# Side-chain substitutions in a minibinder against a MarR-type protein

This site asks a binder to cover exposed nonpolar side chains on a helix while accommodating the charged and amide groups around them, which are costly to strip of water. The target is an HTH marR-type domain-containing protein from Micrococcales, and the binder is a 64-residue helical miniprotein.

Target sequence: MSTMTSDRAGAAADGAEGPRWLSPEERDAWLCLSAIMFQLPGQLENQLQRDSGLGFVEYMVLAMLSEAPEQRLSMSDLSAQTSTRLARLSRVVKRLEEQGFVRRSTSTVDRRVTLCHLLPVGREVLEAAAPGHVEQVRRSVFNHLTRRQVTQLAGIGEALLGGKPSAVINAQLERGQHPRLGEACPGGDAER

Starting binder: MTEEERRDAFFKRMVKIVLEAMDNVRKNGKRTGDEEDADEQIKLMLSFLKFLILQHEAEKEAAQ

In silico complex, binder last:
Amino acid sequence: MSTMTSDRAGAAADGAEGPRWLSPEERDAWLCLSAIMFQLPGQLENQLQRDSGLGFVEYMVLAMLSEAPEQRLSMSDLSAQTSTRLARLSRVVKRLEEQGFVRRSTSTVDRRVTLCHLLPVGREVLEAAAPGHVEQVRRSVFNHLTRRQVTQLAGIGEALLGGKPSAVINAQLERGQHPRLGEACPGGDAER
Amino acid sequence: MTEEERRDAFFKRMVKIVLEAMDNVRKNGKRTGDEEDADEQIKLMLSFLKFLILQHEAEKEAAQ
């Protein structure tokens, strides 16, 4: 019943009280968007695995940690930033720990909080992987678009995401009166 | 290319995309131990594939 095709038969009788099906233009856009949602993760994952031995969520975890203050984030912040459920994220982080790329600890500020820390080998792996990944993003997306289409895509993305890609993270940054993670400094040499 | 040929090419491309996505999701779920999440995604992809097929057949019948 959720199909969006051929609903003209008998439609004259209703007076528009029934479901509002997608228009033909909306349906075509939805089909393209859906196909991209299925295709793009695989293109990104395959490239990262082939070139760097990383999965996409593994890469995102390393990247988010590298940009974070003191190269660490709580597991809940990582879950939000990667849009990955905490149970799945924990398995990803466990794999990264086994490879020596990250480690976890208990926050000294709140013992219920688990922190994930980027280790030097993990940073090196990320730095080695990033150029090829950026090139794959270009091949998958931006090489197909004009400059106007890139601007349009950013606007469409903002509209669909409610104006902010990570409202939870933005709210936490706005509250940032204290060091977010009360953990001891891992070495003090992290730079963007 | 005729409109029918263009629609058939689009349909075949979408089917291929969905089938490859399902294979990738299964492999990655097995690698990361996320098989339950992978199975749910595959169910969604199968539902989408069914919709693609039904839509394509309806368009072919309307063109007859």

All structures and effects on binding described here come from computation rather than experiment.

In the starting binder, helix 1 runs along the target from Cys32 to Gln49, while helix 2 meets target Arg27, Leu31, Ser34 and Phe38. Each step alters the working design, the best binder so far, and is compared with it. Substitutions always refer to the binder.

## Step 1: p.Ala21Gly, p.Asn24Met, p.Asp37Leu

Together, p.Ala21Gly, p.Asn24Met and p.Asp37Leu are predicted to impair binding. Beforehand, binder Ala21 rests against target Phe38, Asn24 grazes target Gly42 and Asn46, and Asp37 lies at the edge of target Arg88 and Arg91. The variant cannot be placed reliably. Glycine may loosen helix 1, and the two nonpolar replacements may suit their polar surroundings poorly.

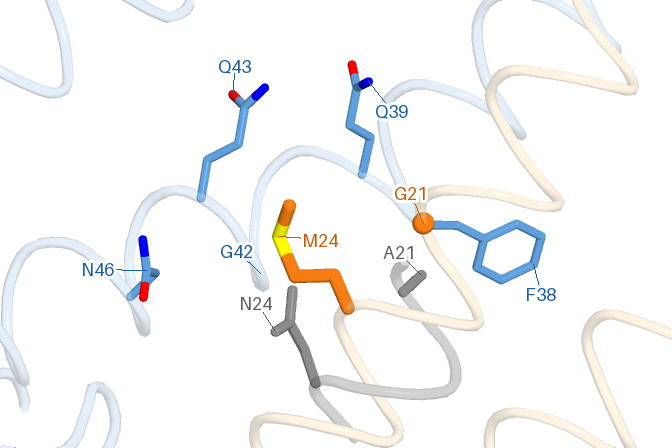
p.Asn24Met and p.Ala21Gly near target Phe38, Gly42 and Asn46, with old side chains gray, new ones orange and target residues blue. Here and below, any dashes link polar atoms that lie close in one sampled model; the text counts only contacts that most of the models share.

## Step 2: p.Arg31Tyr, p.Asp37Tyr

Predicted binding is essentially unchanged by p.Arg31Tyr and p.Asp37Tyr. Binder Tyr31 takes over the arginine's contact with target Gln49, Tyr37 settles against target Arg88, and the binder shifts. Aromatic rings can lie along amide and guanidinium groups, but here they bring no net advantage and are not kept.

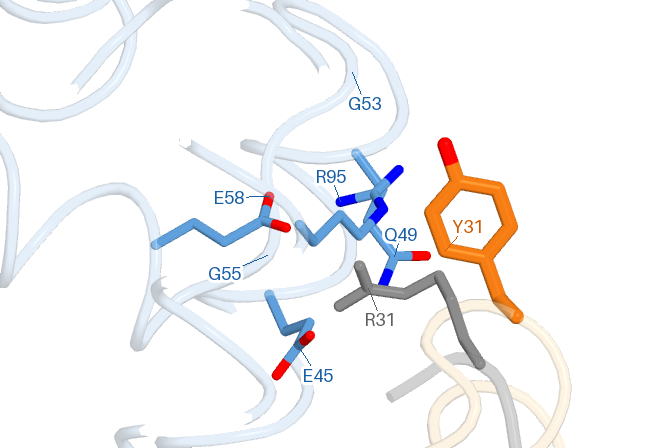
p.Arg31Tyr with target Glu45, Gln49, Glu58 and Arg95.

## Step 3: p.Gln55Thr, p.Glu59Trp

The predicted effect of p.Gln55Thr with p.Glu59Trp is neutral. Both original residues, late in helix 2, engage target Arg27, the glutamate through a salt bridge. The shorter Thr55 scarcely reaches it, and Trp59 finds no lasting partner. A new salt bridge between binder Glu40 and target Arg85 may compensate. The working design stays the same.

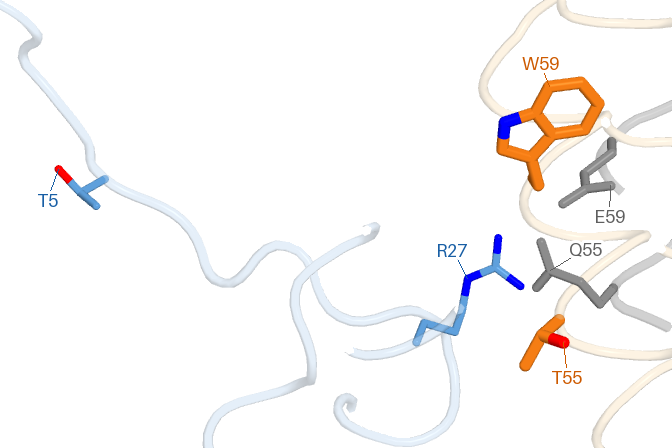
p.Gln55Thr and p.Glu59Trp with target Thr5 and Arg27.

## Step 4: p.Asn28His, p.Phe51Leu

With p.Asn28His and p.Phe51Leu, the design is about as likely to bind, by the model. Binder His28 keeps the contact with target Glu45 and adds a hydrogen bond to Asn46. In the shifted complex, binder Val18 reaches target Phe38 and binder Glu40 pairs with target Arg85, but binder positions 48 and 51 both release target Leu31. Gains and losses plausibly cancel, and neither substitution is retained.

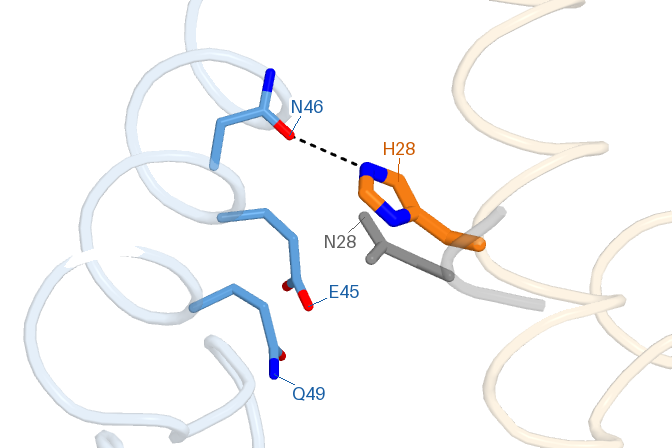
p.Asn28His with target Glu45, Asn46 and Gln49.

## Step 5: p.Arg31Asp, p.Asp37Lys, p.Gln55Trp

Combining p.Arg31Asp, p.Asp37Lys and p.Gln55Trp gives weaker predicted binding. No dependable complex emerges, so only the old contacts offer clues. The charge reversals could put binder Asp31 near target Glu45 and binder Lys37 near target Arg88 and Arg91, both repulsive pairings. Tryptophan might also crowd target Arg27, where the glutamine fits.

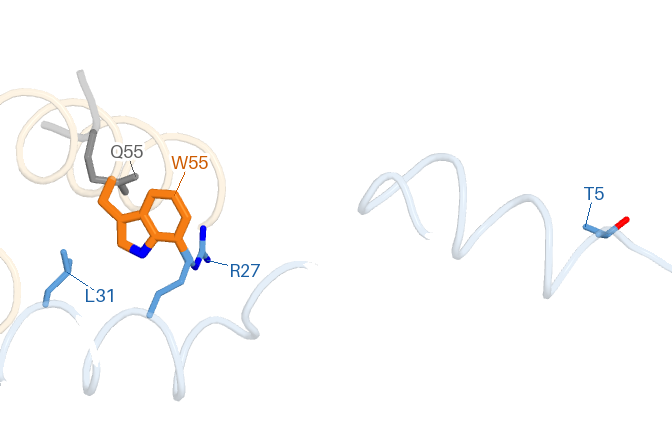
p.Gln55Trp with target Thr5, Arg27 and Leu31.

## Step 6: p.Ile17Glu, p.Asp37Arg, p.Leu52Phe

For p.Ile17Glu, p.Asp37Arg and p.Leu52Phe, the predicted effect is negative. Binder Ile17 originally covers target Ala35 and Gln39, and Leu52 covers target Leu31; the variant's position is uncertain. Partial burial of a carboxylate, an arginine facing target arginines, and a rigid ring replacing leucine are all possible causes.

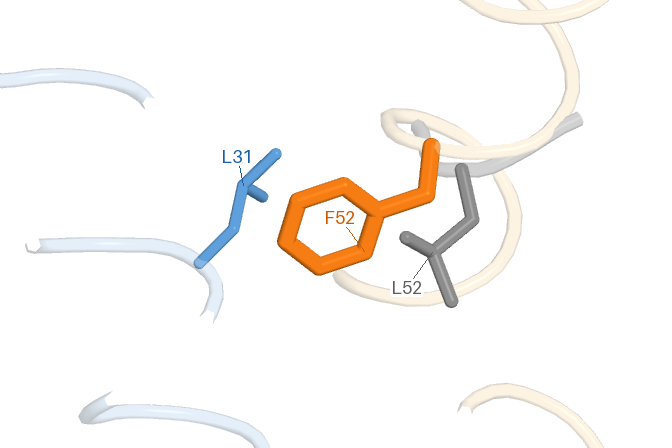
p.Leu52Phe beside target Leu31, with the variant superimposed on the earlier design's pose.

## Step 7: p.Arg31Tyr, p.Asp37Tyr, p.Met45Ala

Adding p.Met45Ala to p.Arg31Tyr and p.Asp37Tyr leaves predicted binding level with the working design. The tyrosines again meet target Gln49 and Arg88, and binder Ala45 still touches target Phe38. Comparison with step 2 suggests that methionine's length is dispensable, at least alongside these tyrosines. Nothing is carried forward.

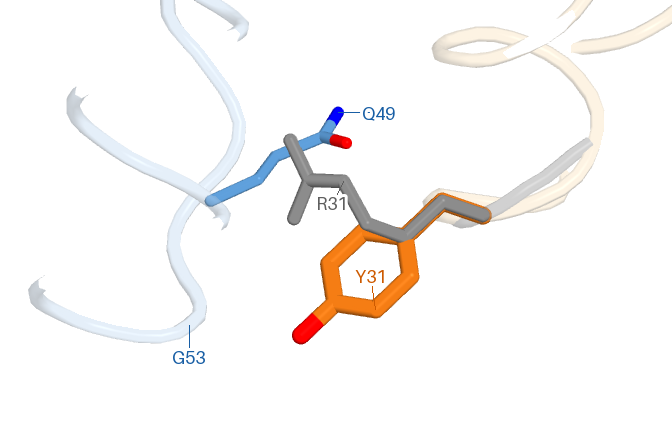
p.Arg31Tyr near target Gln49 and Gly53, with the old binder superimposed on the new pose.

## Step 8: p.Asn28Asp, p.Arg31Leu

A design bearing p.Asn28Asp and p.Arg31Leu is less likely to bind, by the model. The original residues lie against target Glu45 and Gln49, respectively, and the variant has no well-defined placement. Adding a negative charge beside target Glu45 while removing a nearby positive one probably makes this patch less complementary.

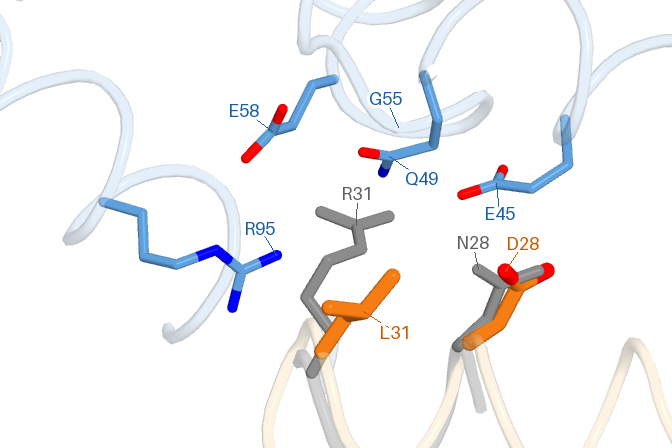
p.Asn28Asp and p.Arg31Leu with target Glu45, Gln49 and Arg95.

## Step 9: p.Ser47Gly, p.His56Trp

The pair p.Ser47Gly and p.His56Trp is predicted to improve binding. Neither helix 2 position holds a persistent target contact before or after, so local contacts do not explain the result. Elsewhere, binder Arg7 gains a salt bridge to target Asp28 and binder Arg31 a hydrogen bond to target Gln49, although binder Glu59 approaches the like-charged Asp28. The benefit may be indirect. Both substitutions enter the working design.

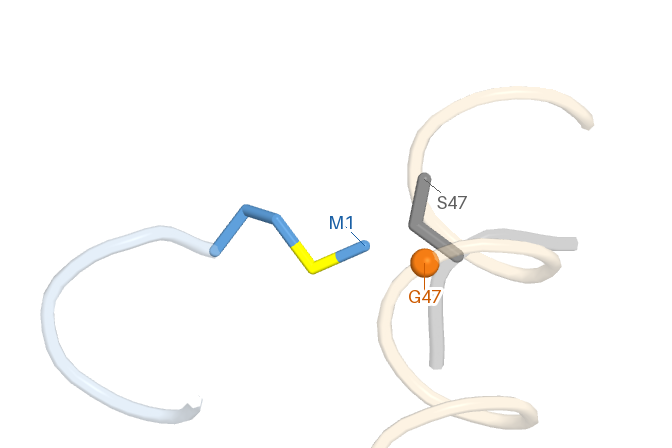
p.Ser47Gly with target Met1.

## Step 10: p.Arg31Leu, p.Phe48Gly, p.Leu52Phe

After p.Arg31Leu, p.Phe48Gly and p.Leu52Phe, predicted binding is far weaker. In the working design, Phe48 spans target Leu31, Ser34 and Phe38, Leu52 adjoins target Leu31, and Arg31 bonds with target Glu45 and Gln49. The variant yields no trustworthy arrangement. Glycine would remove a central nonpolar surface and, following binder Gly47, could destabilize helix 2. However, the other two substitutions also occur in earlier unfavorable combinations, so the cause may be shared.

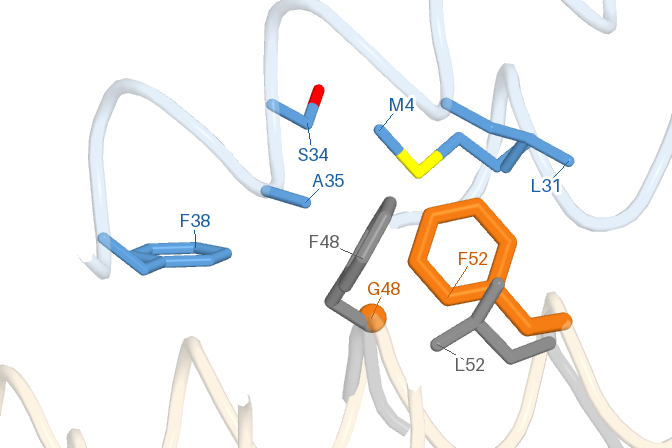
p.Phe48Gly and p.Leu52Phe near target Leu31, Ser34 and Phe38, with the variant overlaid on the earlier design's pose.

## Step 11: p.Asn24Asp, p.Thr32Asn, p.Phe51Tyr

The substitutions p.Asn24Asp, p.Thr32Asn and p.Phe51Tyr have a positive predicted effect. Two marginal contacts on helix 1 become specific. Binder Asp24 sits against target Gly42 and hydrogen-bonds to Asn46. Binder Asn32, replacing a threonine that only skims target Arg91 and Arg95, forms a hydrogen bond to target Glu45 and a backbone hydrogen bond with Arg95.

On helix 2, Tyr51 keeps a ring against target Leu31. Binder Arg31 loses its salt bridge and hydrogen bond, which the new polar contacts may outweigh, though individual contributions are unresolved. All three substitutions are carried forward.

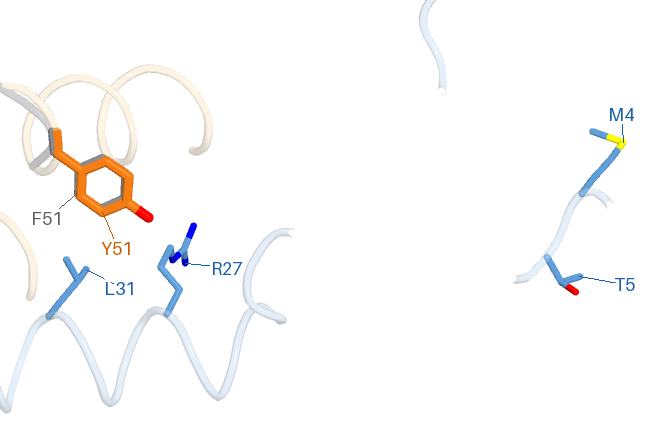
p.Phe51Tyr with target Met4, Thr5, Arg27 and Leu31.

## Step 12: p.Arg31Gln, p.Lys43Gly

Introducing p.Arg31Gln with p.Lys43Gly is predicted to impair binding. Binder Gln31 only brushes target Gln49, and binder Asp24 loses its fit against target Gly42. New contacts from binder Phe11 and Asp37 to target Leu31 and Arg88, respectively, apparently do not compensate. Binder position 43 has no stable target partner in either form, but glycine there may weaken helix 2.

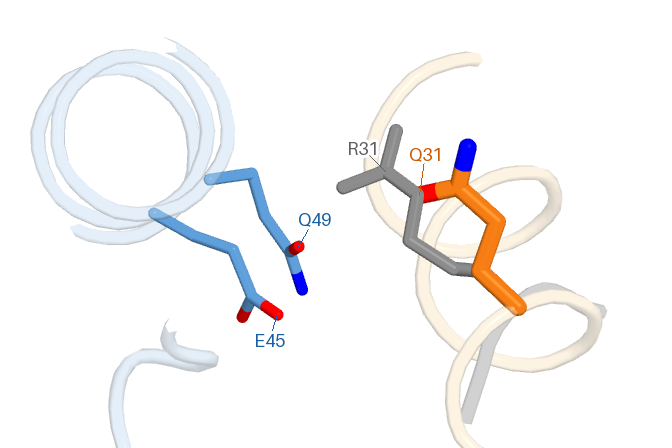
p.Arg31Gln with target Glu45 and Gln49.

## Step 13: p.Arg31Thr, p.Phe48Trp

With p.Arg31Thr and p.Phe48Trp, predicted binding is weaker. Binder Trp48 preserves the phenylalanine's contacts and also reaches target Trp30, whereas Thr31 nearly loses target Gln49. Threonine's short reach and low helix propensity, or strain from the larger indole, could be responsible. A broader contact at one position does not ensure a better design.

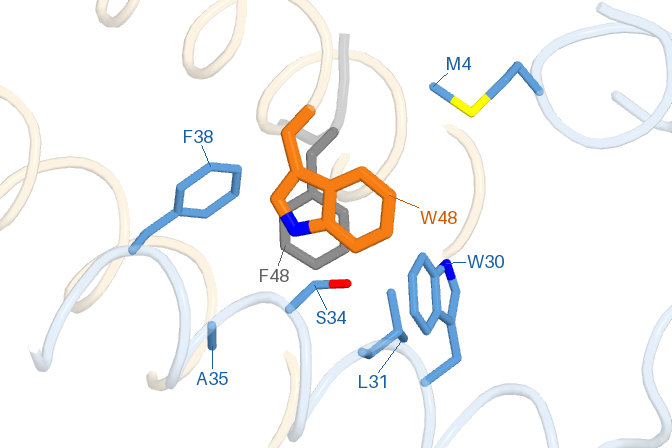
p.Phe48Trp with target Trp30, Leu31, Ser34 and Phe38.

## Step 14: p.Met14Leu, p.Ala21Ser

Together, p.Met14Leu and p.Ala21Ser make the design more likely to bind, by the model. Binder Met14 makes only glancing contact with target Leu31, Cys32 and Ala35, whereas Leu14 nestles against Leu31. Binder Ser21 remains against target Phe38, now joined by binder Gln41. The less flexible leucine may fit this nonpolar patch better, while serine stays small enough for close approach. Both are retained.

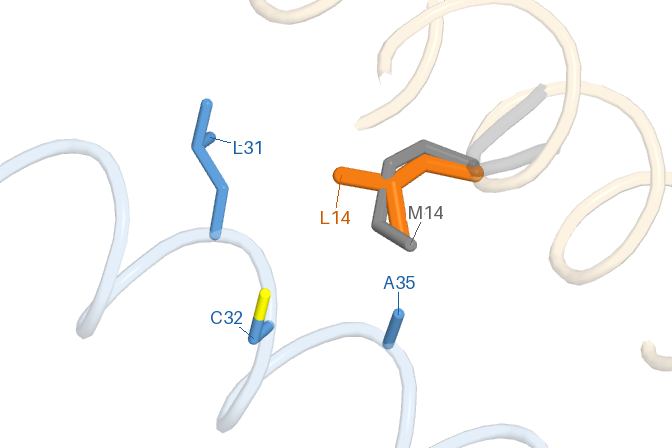
p.Met14Leu with target Leu31, Cys32 and Ala35.

## Step 15: p.Arg31Tyr, p.Tyr51Phe

The predicted effect of p.Arg31Tyr with the reversion p.Tyr51Phe is strongly negative. The contacts do not account for it: binder Tyr31 still meets target Gln49, Phe51 keeps target Leu31 and adds Met4, and binder Phe48 gains target Ala35. Tolerance of Tyr31 in steps 2 and 7 hints that the Tyr51 hydroxyl matters, but those variants have a different background, so either substitution could contribute.

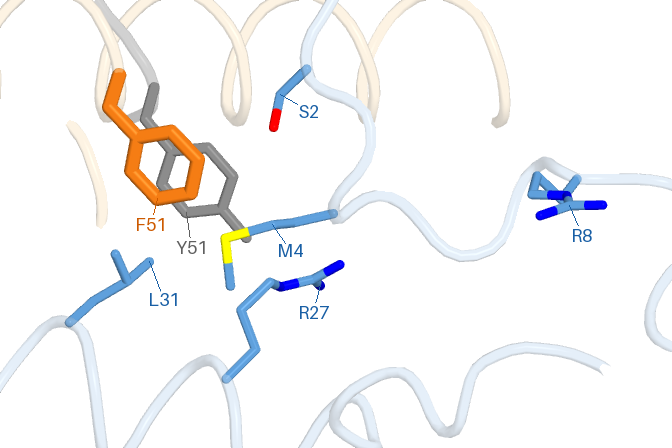
p.Tyr51Phe with target Met4, Arg8, Arg27 and Leu31.

## The design carrying p.Met14Leu, p.Ala21Ser, p.Asn24Asp, p.Thr32Asn, p.Ser47Gly, p.Phe51Tyr and p.His56Trp

The best design overall is that of step 14, which includes the substitutions of steps 9 and 11. Its predicted binding is far stronger than that of the starting binder, and its interface is modelled with confidence.

Final binder: MTEEERRDAFFKRLVKIVLESMDDVRKNGKRNGDEEDADEQIKLMLGFLKYLILQWEAEKEAAQ

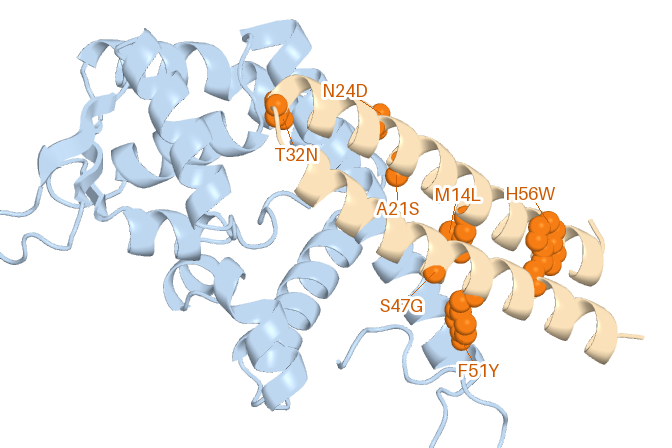
The final complex, with the target pale blue, the binder pale orange and side chains that differ from the start as orange spheres.

## What the predictions favor

The predictions favor a largely nonpolar center. Binder Leu14, Phe48, Tyr51 and Leu52 surround target Leu31, while binder Phe10 and Ile17 cover target Cys32 and Ala35. Target Phe38 is met by binder Phe48, Gln41, Met45 and a small residue at position 21; alanine appears tolerable at position 45.

Around this center, they favor matched polar groups. Binder Asp24 and Asn32 hydrogen-bond to target Asn46 and Glu45, and the long Arg31 reaches target Gln49. Binder Asp34 pairs with target Arg88 and Arg91, and binder Asp37, Glu59 and Arg7 pair with target Arg85, Arg27 and Asp28, respectively.

Features to avoid, all inferred from combined substitutions, are positive charge at binder position 37, acids at 17, 28 or 31, shorter replacements for Arg31, glycine at 21, 43 or 48, and larger side chains at 48 or 52. In the final background, the predictions favor keeping binder Arg31 and Tyr51 together.